The target is a bacterial histidine kinase, or possibly one domain of it. The binding site runs along its C-terminal helix and onto a neighboring patch of hydrophobic residues and arginines.

Target sequence: MRITDVINHKGSAVVTARPDDDVAHLVGLLTDNNIGAVVVAGAHGDVAGIVGERDVVRALARFGAEVLGMPISAIMTPEVHTCGMDDDLADIAATMTELRIRHIPVLVDGHLAAIVSIGDLVKNRIDQLQSEQEHLVNYLHG

The starting design is a 94-residue helical minibinder: GLEELVRIINEPSRILSDVYRLVVQIMDPDSSGYVDTIARKAEQISRLSAAAKTAPPGERARKVAQVRALLREIRRTFRQFQRFVAEVKRRNHQ

Predicted structure:
Amino acid sequence: MRITDVINHKGSAVVTARPDDDVAHLVGLLTDNNIGAVVVAGAHGDVAGIVGERDVVRALARFGAEVLGMPISAIMTPEVHTCGMDDDLADIAATMTELRIRHIPVLVDGHLAAIVSIGDLVKNRIDQLQSEQEHLVNYLHG
Amino acid sequence: GLEELVRIINEPSRILSDVYRLVVQIMDPDSSGYVDTIARKAEQISRLSAAAKTAPPGERARKVAQVRALLREIRRTFRQFQRFVAEVKRRNHQ
């Protein structure tokens, strides 16, 4: 099972923002798209960072409402753990659990191609288990 | 025999699904040992169950006994994991 299998199922659409967009714009993206995190794209299509609901909440606690006018770069996580299309799904899920990462950008040749969440990976694994069980039950009955 | 396998084959997959859902809830790195143990044994159960269908009666009986032992181990590990999850939630949910 590889990351590409999850992306083929869920799709490759990625919501992005620029580092100089303000946090108010970020909040709009999170709510309008019903998502927990946004990839921050650099000028060259690279991943500059990741930023989400937890970063906004933490920044609100520290700065109050003034955070809404601050640039996303001020609150984002700039050193982002990423993965590739051919990475093993179980290995990436384990890494995400160990590092408490809920979203991981997927790169192809250094460029952002997709984003997957831990929920996406788990749903894919549960669906696989259900399919394998159905096949085994049919085999045992046949 | 095969009747017993049909009755119990659902349980490892159901337990793994519950395990994965709990992992997402708590996101605690100490979950990995529990997950790996249950997943490996569930895979073994699947392989043994499939092999048992075409095995001679004596060999089939041995494979079914192995499946029962593995299932008991999975149940034990799952109970340990559930206690671990409850403790993590208690520390974090207050």

Each mutant is made from the current lead, the best design so far, and compared with it. All structures and all gains or losses in binding are computed predictions, with no measurement to confirm them.

## I9V/K53Q

What does I9V/K53Q do to the starting design? Predicted affinity is far lower. The binder's I9 originally touches target L136 and V137, while its K53 lies against Y139 and L140 and hydrogen-bonds to the Y139 backbone. Shorter side chains may give up that grip, but the mutant cannot be placed reliably, and neither change can be blamed alone.

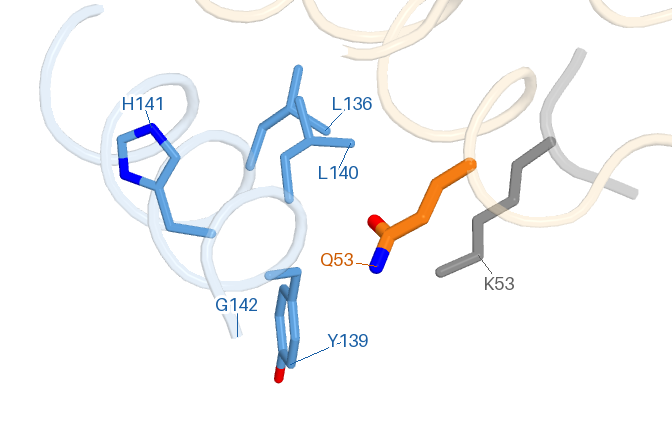
K53Q near target L136, Y139 and L140, with the old side chain gray, the new one orange and target residues blue. In every panel, a dashed line is a polar contact in that particular model; only those that persist from model to model count as bonds in the text.

## S13Q/L16M

How does S13Q/L16M fare? Predicted binding is about the same, so the starting design stays. Binder Q13 trades serine's hydrogen bond to target Q133 for contact spread over L129, Q130 and Q133. Binder M16 only grazes target L129, where leucine sat snugly, so the effects may cancel.

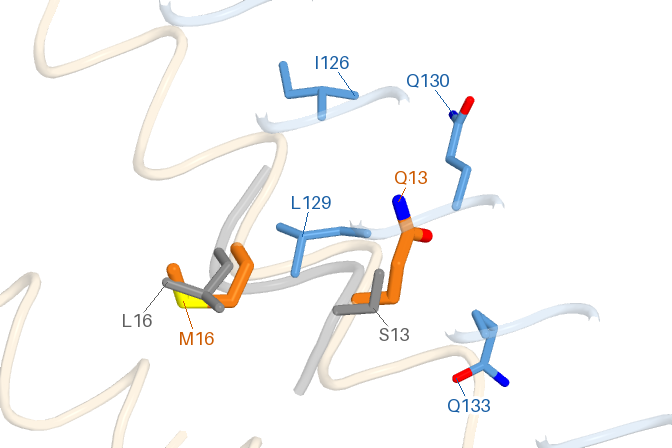
S13Q/L16M beside target I126, L129, Q130 and Q133.

## S17M/K53M

What about the methionines of S17M/K53M? This mutant is predicted to bind far more weakly. Binder S17 had touched target I126, and methionine cannot reproduce the hydrogen bond from binder K53 to target Y139. That missing bond may matter, but there is no trustworthy model of the new contacts.

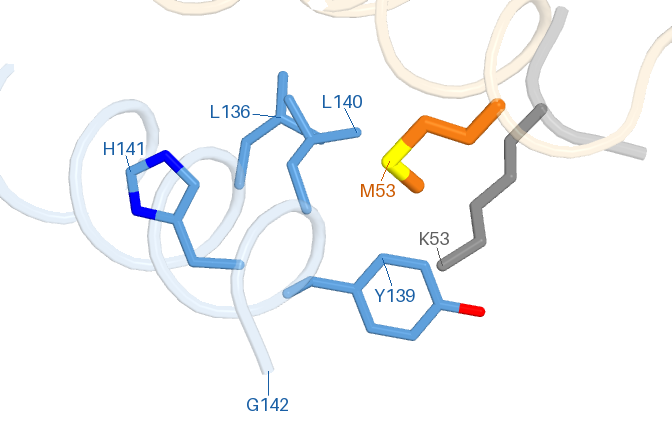
K53M near target Y139, L140 and H141.

## D28E

Does lengthening a loop acid with D28E matter? The modelled interface improves, and this mutant becomes the current lead. Both aspartate and glutamate form a salt bridge with target R100. Extra reach may ease the pairing, although the contacts alone do not explain the gain.

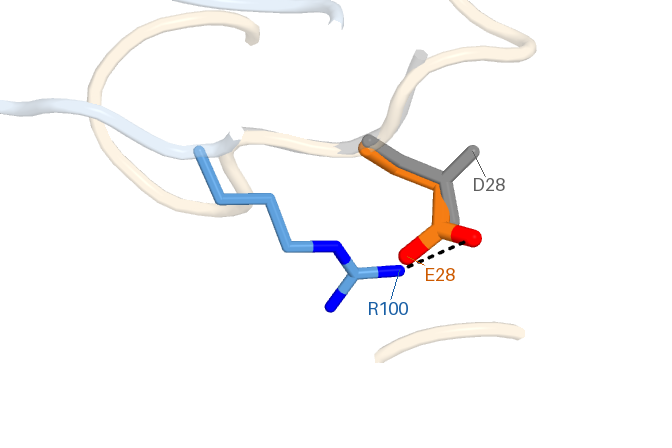
D28E beside target R100.

## T37I/S46I

What follows from T37I/S46I in the binder's second helix? Predicted affinity is higher, and both changes join D28E in the current lead. Binder S46 only brushed target L136, whereas I46 nestles among E132, Q133 and L136, plausibly burying more nonpolar surface. Position 37 makes no lasting target contact in either form, but the changes are not tested separately.

The binder also shifts: its S13 hydrogen bonding moves from target Q133 to Q130, and its L16 reaches target I126.

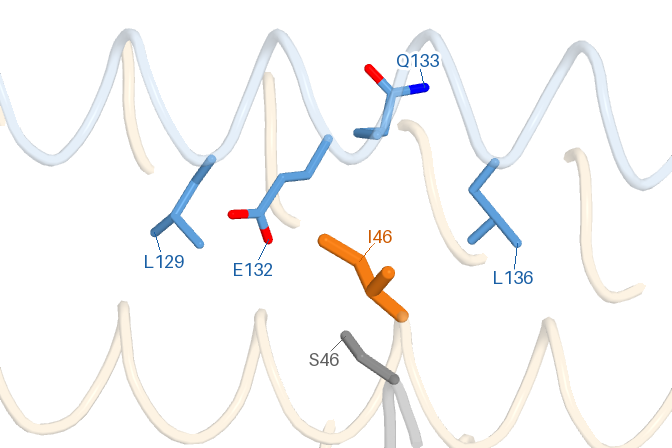
S46I among target L129, E132, Q133 and L136.

## Y20Q

What happens when Y20Q removes an aromatic ring? The modelled interaction holds roughly steady, and the current lead keeps its tyrosine. In that lead, binder Y20 rests against target G119 and K123. Glutamine retains the K123 contact and binder V19 picks up target I126, which may compensate for the ring.

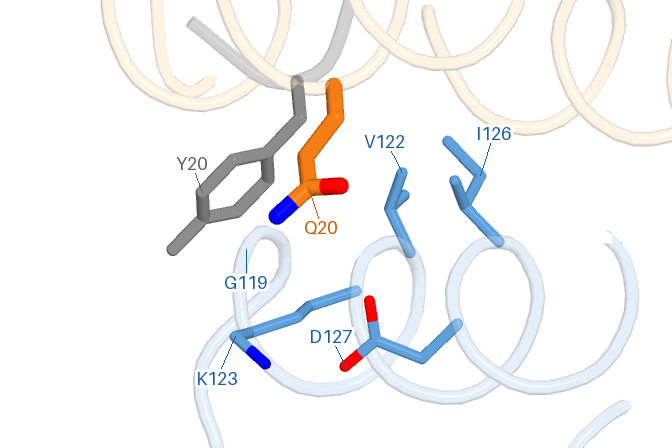
Y20Q near target G119, V122, K123 and I126.

## E28Q/A50E

How does relocating a negative charge with E28Q/A50E play out? The modelled interface deteriorates sharply. In the current lead, binder E28 forms salt bridges with target R54, R100 and R102, while neutral Q28 manages only a hydrogen bond to R100. Binder E50 keeps alanine's contact with target Y139 and adds L136, but the binder moves and loses its hydrogen bonds to Q130. Lost charge pairing is a plausible cause, though A50E may contribute.

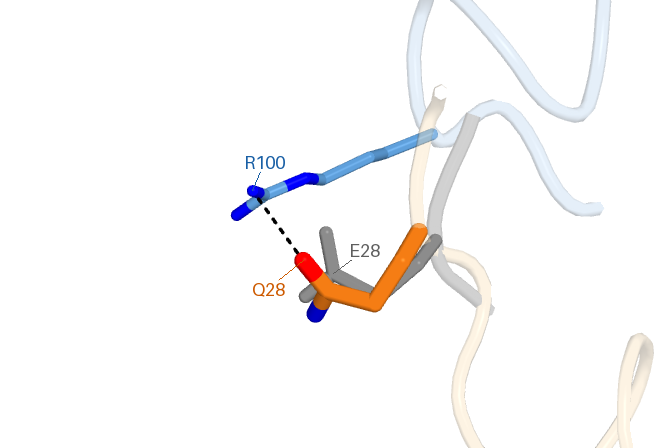
E28Q beside target R100, with the old binder laid onto the new pose.

## I9Y

And if I9Y brings an aromatic ring to the first helix? The result is a large predicted loss. Binder I9 sat against the hydrophobic target residues L136 and V137, but tyrosine meets Q133 instead. The binder shifts, separating its S13 from target Q130 and its L16 from I126. The spot seems poorly suited to a bulky ring with a polar tip.

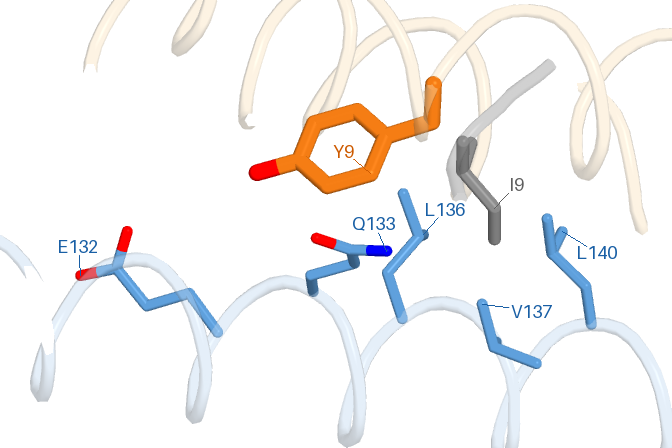
I9Y near target Q133, L136 and V137.

## M27Y/V35Y

What do the tyrosines of M27Y/V35Y do? The modelled interaction gets much weaker. Binder Y27 preserves the backbone hydrogen bond to target R102 and leans on R102 and H103. Binder Y35 extends valine's contact with target V122 to R125 and I126, also hydrogen-bonding to the V122 backbone. However, binder L16 loses target L129 and binder V23 loses V122, suggesting that the added bulk disturbs the surrounding fit.

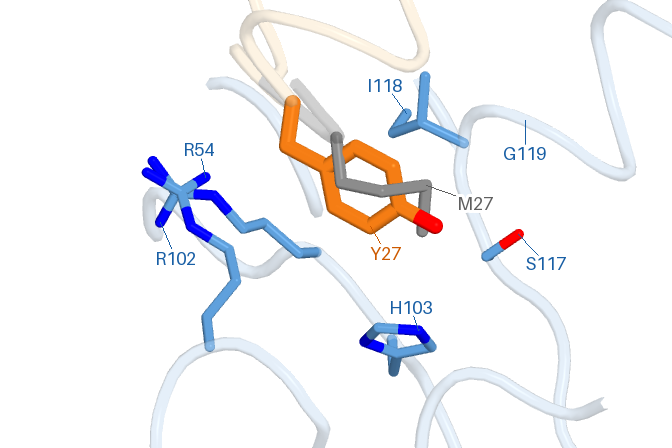
M27Y near target R54, R102, H103 and I118.

## E28A/T54G

Where does trimming side chains with E28A/T54G take the design? Predicted affinity is much lower. Binder A28 gives up the arginine salt bridges and merely skims target T97 and R100, while binder G54 loses threonine's faint contact with target Y139. The binder also shifts. The missing charge may again be responsible, but glycine could loosen the helix too.

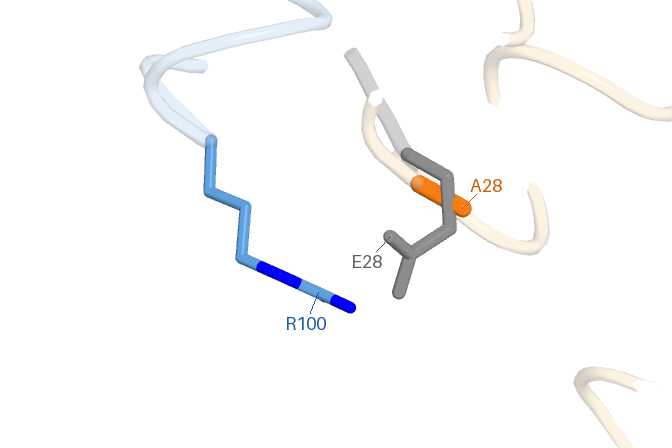
E28A beside target R100, with the old binder superimposed on the new pose.

## E43F

How does the acid-to-aromatic change E43F turn out? It is predicted to bind more weakly. Binder E43 touched target L129, and phenylalanine adds Q128 and E132. Yet the binder repositions, and its S13 and S17 lose their hydrogen bonds to target Q130, which may outweigh the wider local contact.

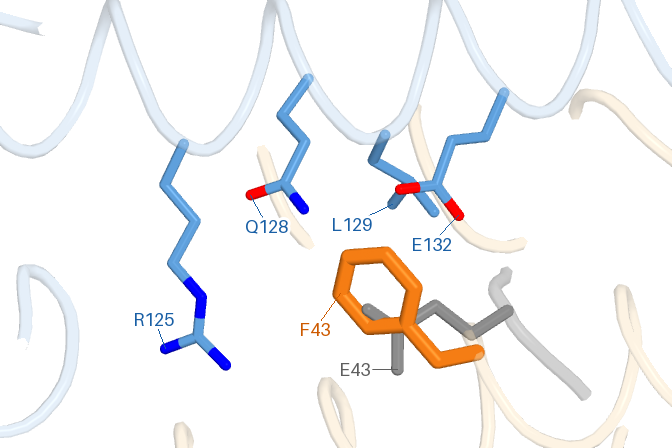
E43F among target R125, Q128, L129 and E132.

## S17T

Does the extra methyl group of S17T make a difference? Predicted affinity is essentially unchanged, and serine stays. Either binder residue hydrogen-bonds to target Q130, consistent with their shared hydroxyl doing the same job.

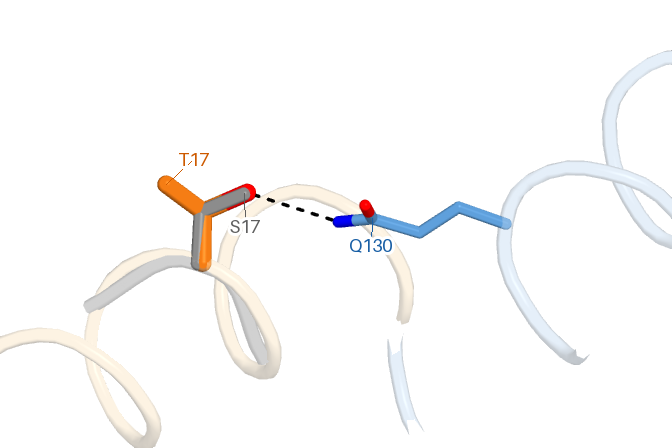
S17T beside target Q130.

## A39R

What comes of adding a positive charge with A39R? The modelled interface deteriorates greatly. Binder A39 tucked against target R125, whereas arginine makes only glancing contact with it. The binder shifts, and its S13 and L16 lose target Q130 and I126, respectively. Crowding and repulsion between the arginines are both reasonable explanations.

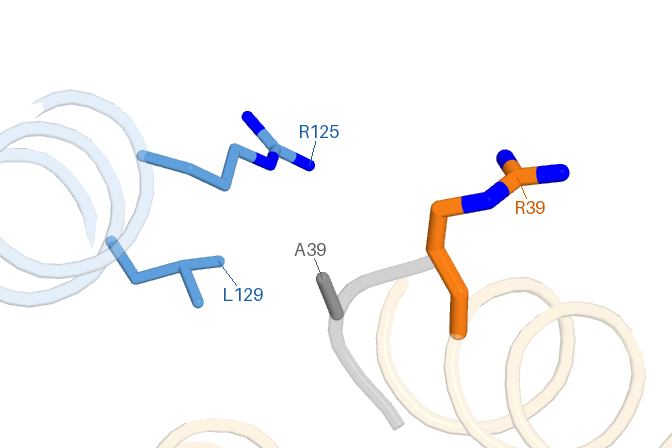
A39R near target R125 and L129.

## I46V/K53V

How do the valines of I46V/K53V compare? They bring a predicted loss. Binder V46 still touches target Q133 but no longer reaches E132 or L136. Binder V53 remains against target Y139 and L140, without lysine's hydrogen bond. Between them, binder S49 and A50 lose their target contacts, so one or both changes appear to loosen this whole stretch.

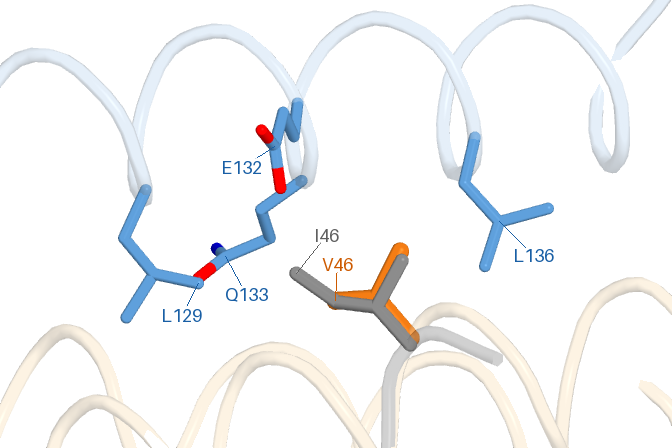
I46V among target L129, E132, Q133 and L136.

## E28D/S32L

What is the effect of E28D/S32L? The mutant is predicted to bind more tightly and becomes the current lead. Binder D28 keeps the salt bridge to target R100 but gives up R54 and R102. Binder S32 hardly met target T97, while L32 settles against A93 and I118, and binder Y20 gains target V122. New hydrophobic contact may outweigh the lost salt bridges, although S32L is not tested alone.

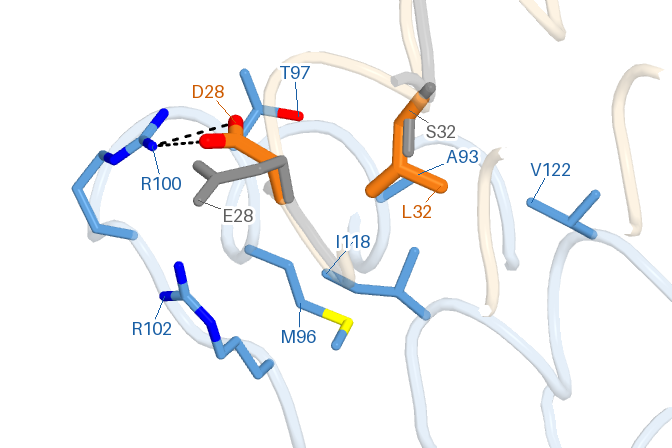
E28D/S32L near target A93, T97, R100, R102 and I118.

## S17T/A50R

What does the pairing S17T/A50R bring? The modelled interaction is about as strong as before, so neither change is kept. Binder T17 maintains the hydrogen bond to target Q130, and binder R50 touches target Y139 just as alanine did. Since S17T alone is neutral, position 50 appears to tolerate arginine.

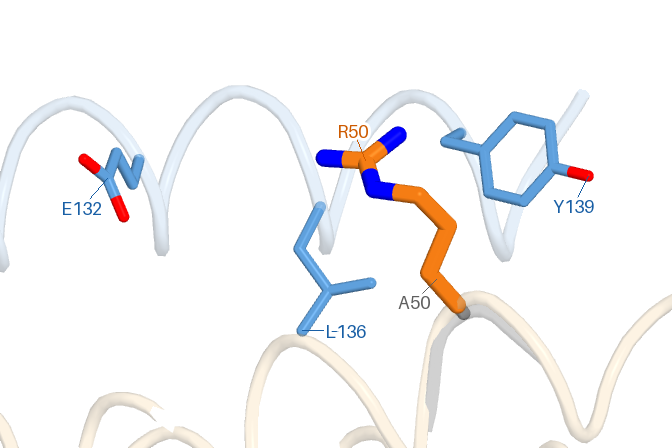
A50R near target E132, L136 and Y139.

## What this target wants

The best design differs from the start by S32L/T37I/S46I, with position 28 back at aspartate. Its interface is modelled with confidence, and its predicted affinity is far higher than that of the starting design.

Its sequence is: GLEELVRIINEPSRILSDVYRLVVQIMDPDSLGYVDIIARKAEQIIRLSAAAKTAPPGERARKVAQVRALLREIRRTFRQFQRFVAEVKRRNHQ

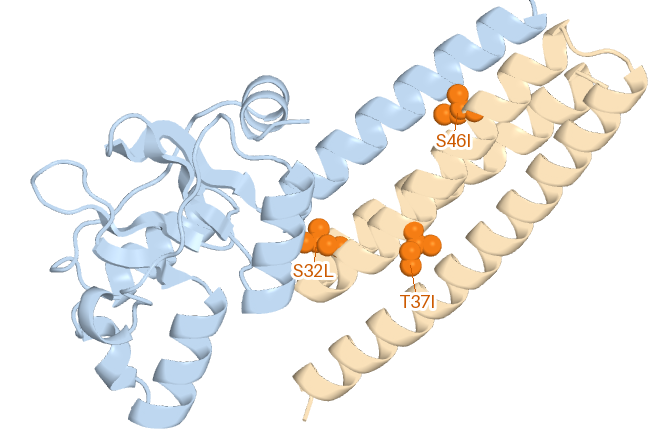
The whole final complex, with the target pale blue, the binder pale orange and side chains that differ from the start as orange spheres.

The predictions favor aliphatic side chains spread along the site: binder L32 against target A93 and I118, binder I46 against L136, and binder I9 against L136 and V137. The support for L32 and I46 comes from paired changes.

Polar contacts complete the modelled interface. Every lead has an acid at binder position 28 facing target R100, and a lysine at 53 bonding to the target's Y139 backbone. Each mutant lacking either is predicted to bind more weakly, though always with a second change present. Small hydroxyl residues at binder 13 and 17 suit target Q130. Around target R125, the best design places a small A39 and the acids D36 and E43.

The predictions leave room for threonine at binder 17, glutamine at 20 and arginine at 50. They argue against tyrosine at 9, arginine at 39, phenylalanine at 43, and tyrosines at 27 and 35 together. At these positions, added bulk comes with lost contacts elsewhere, even when the new side chain touches more of the target.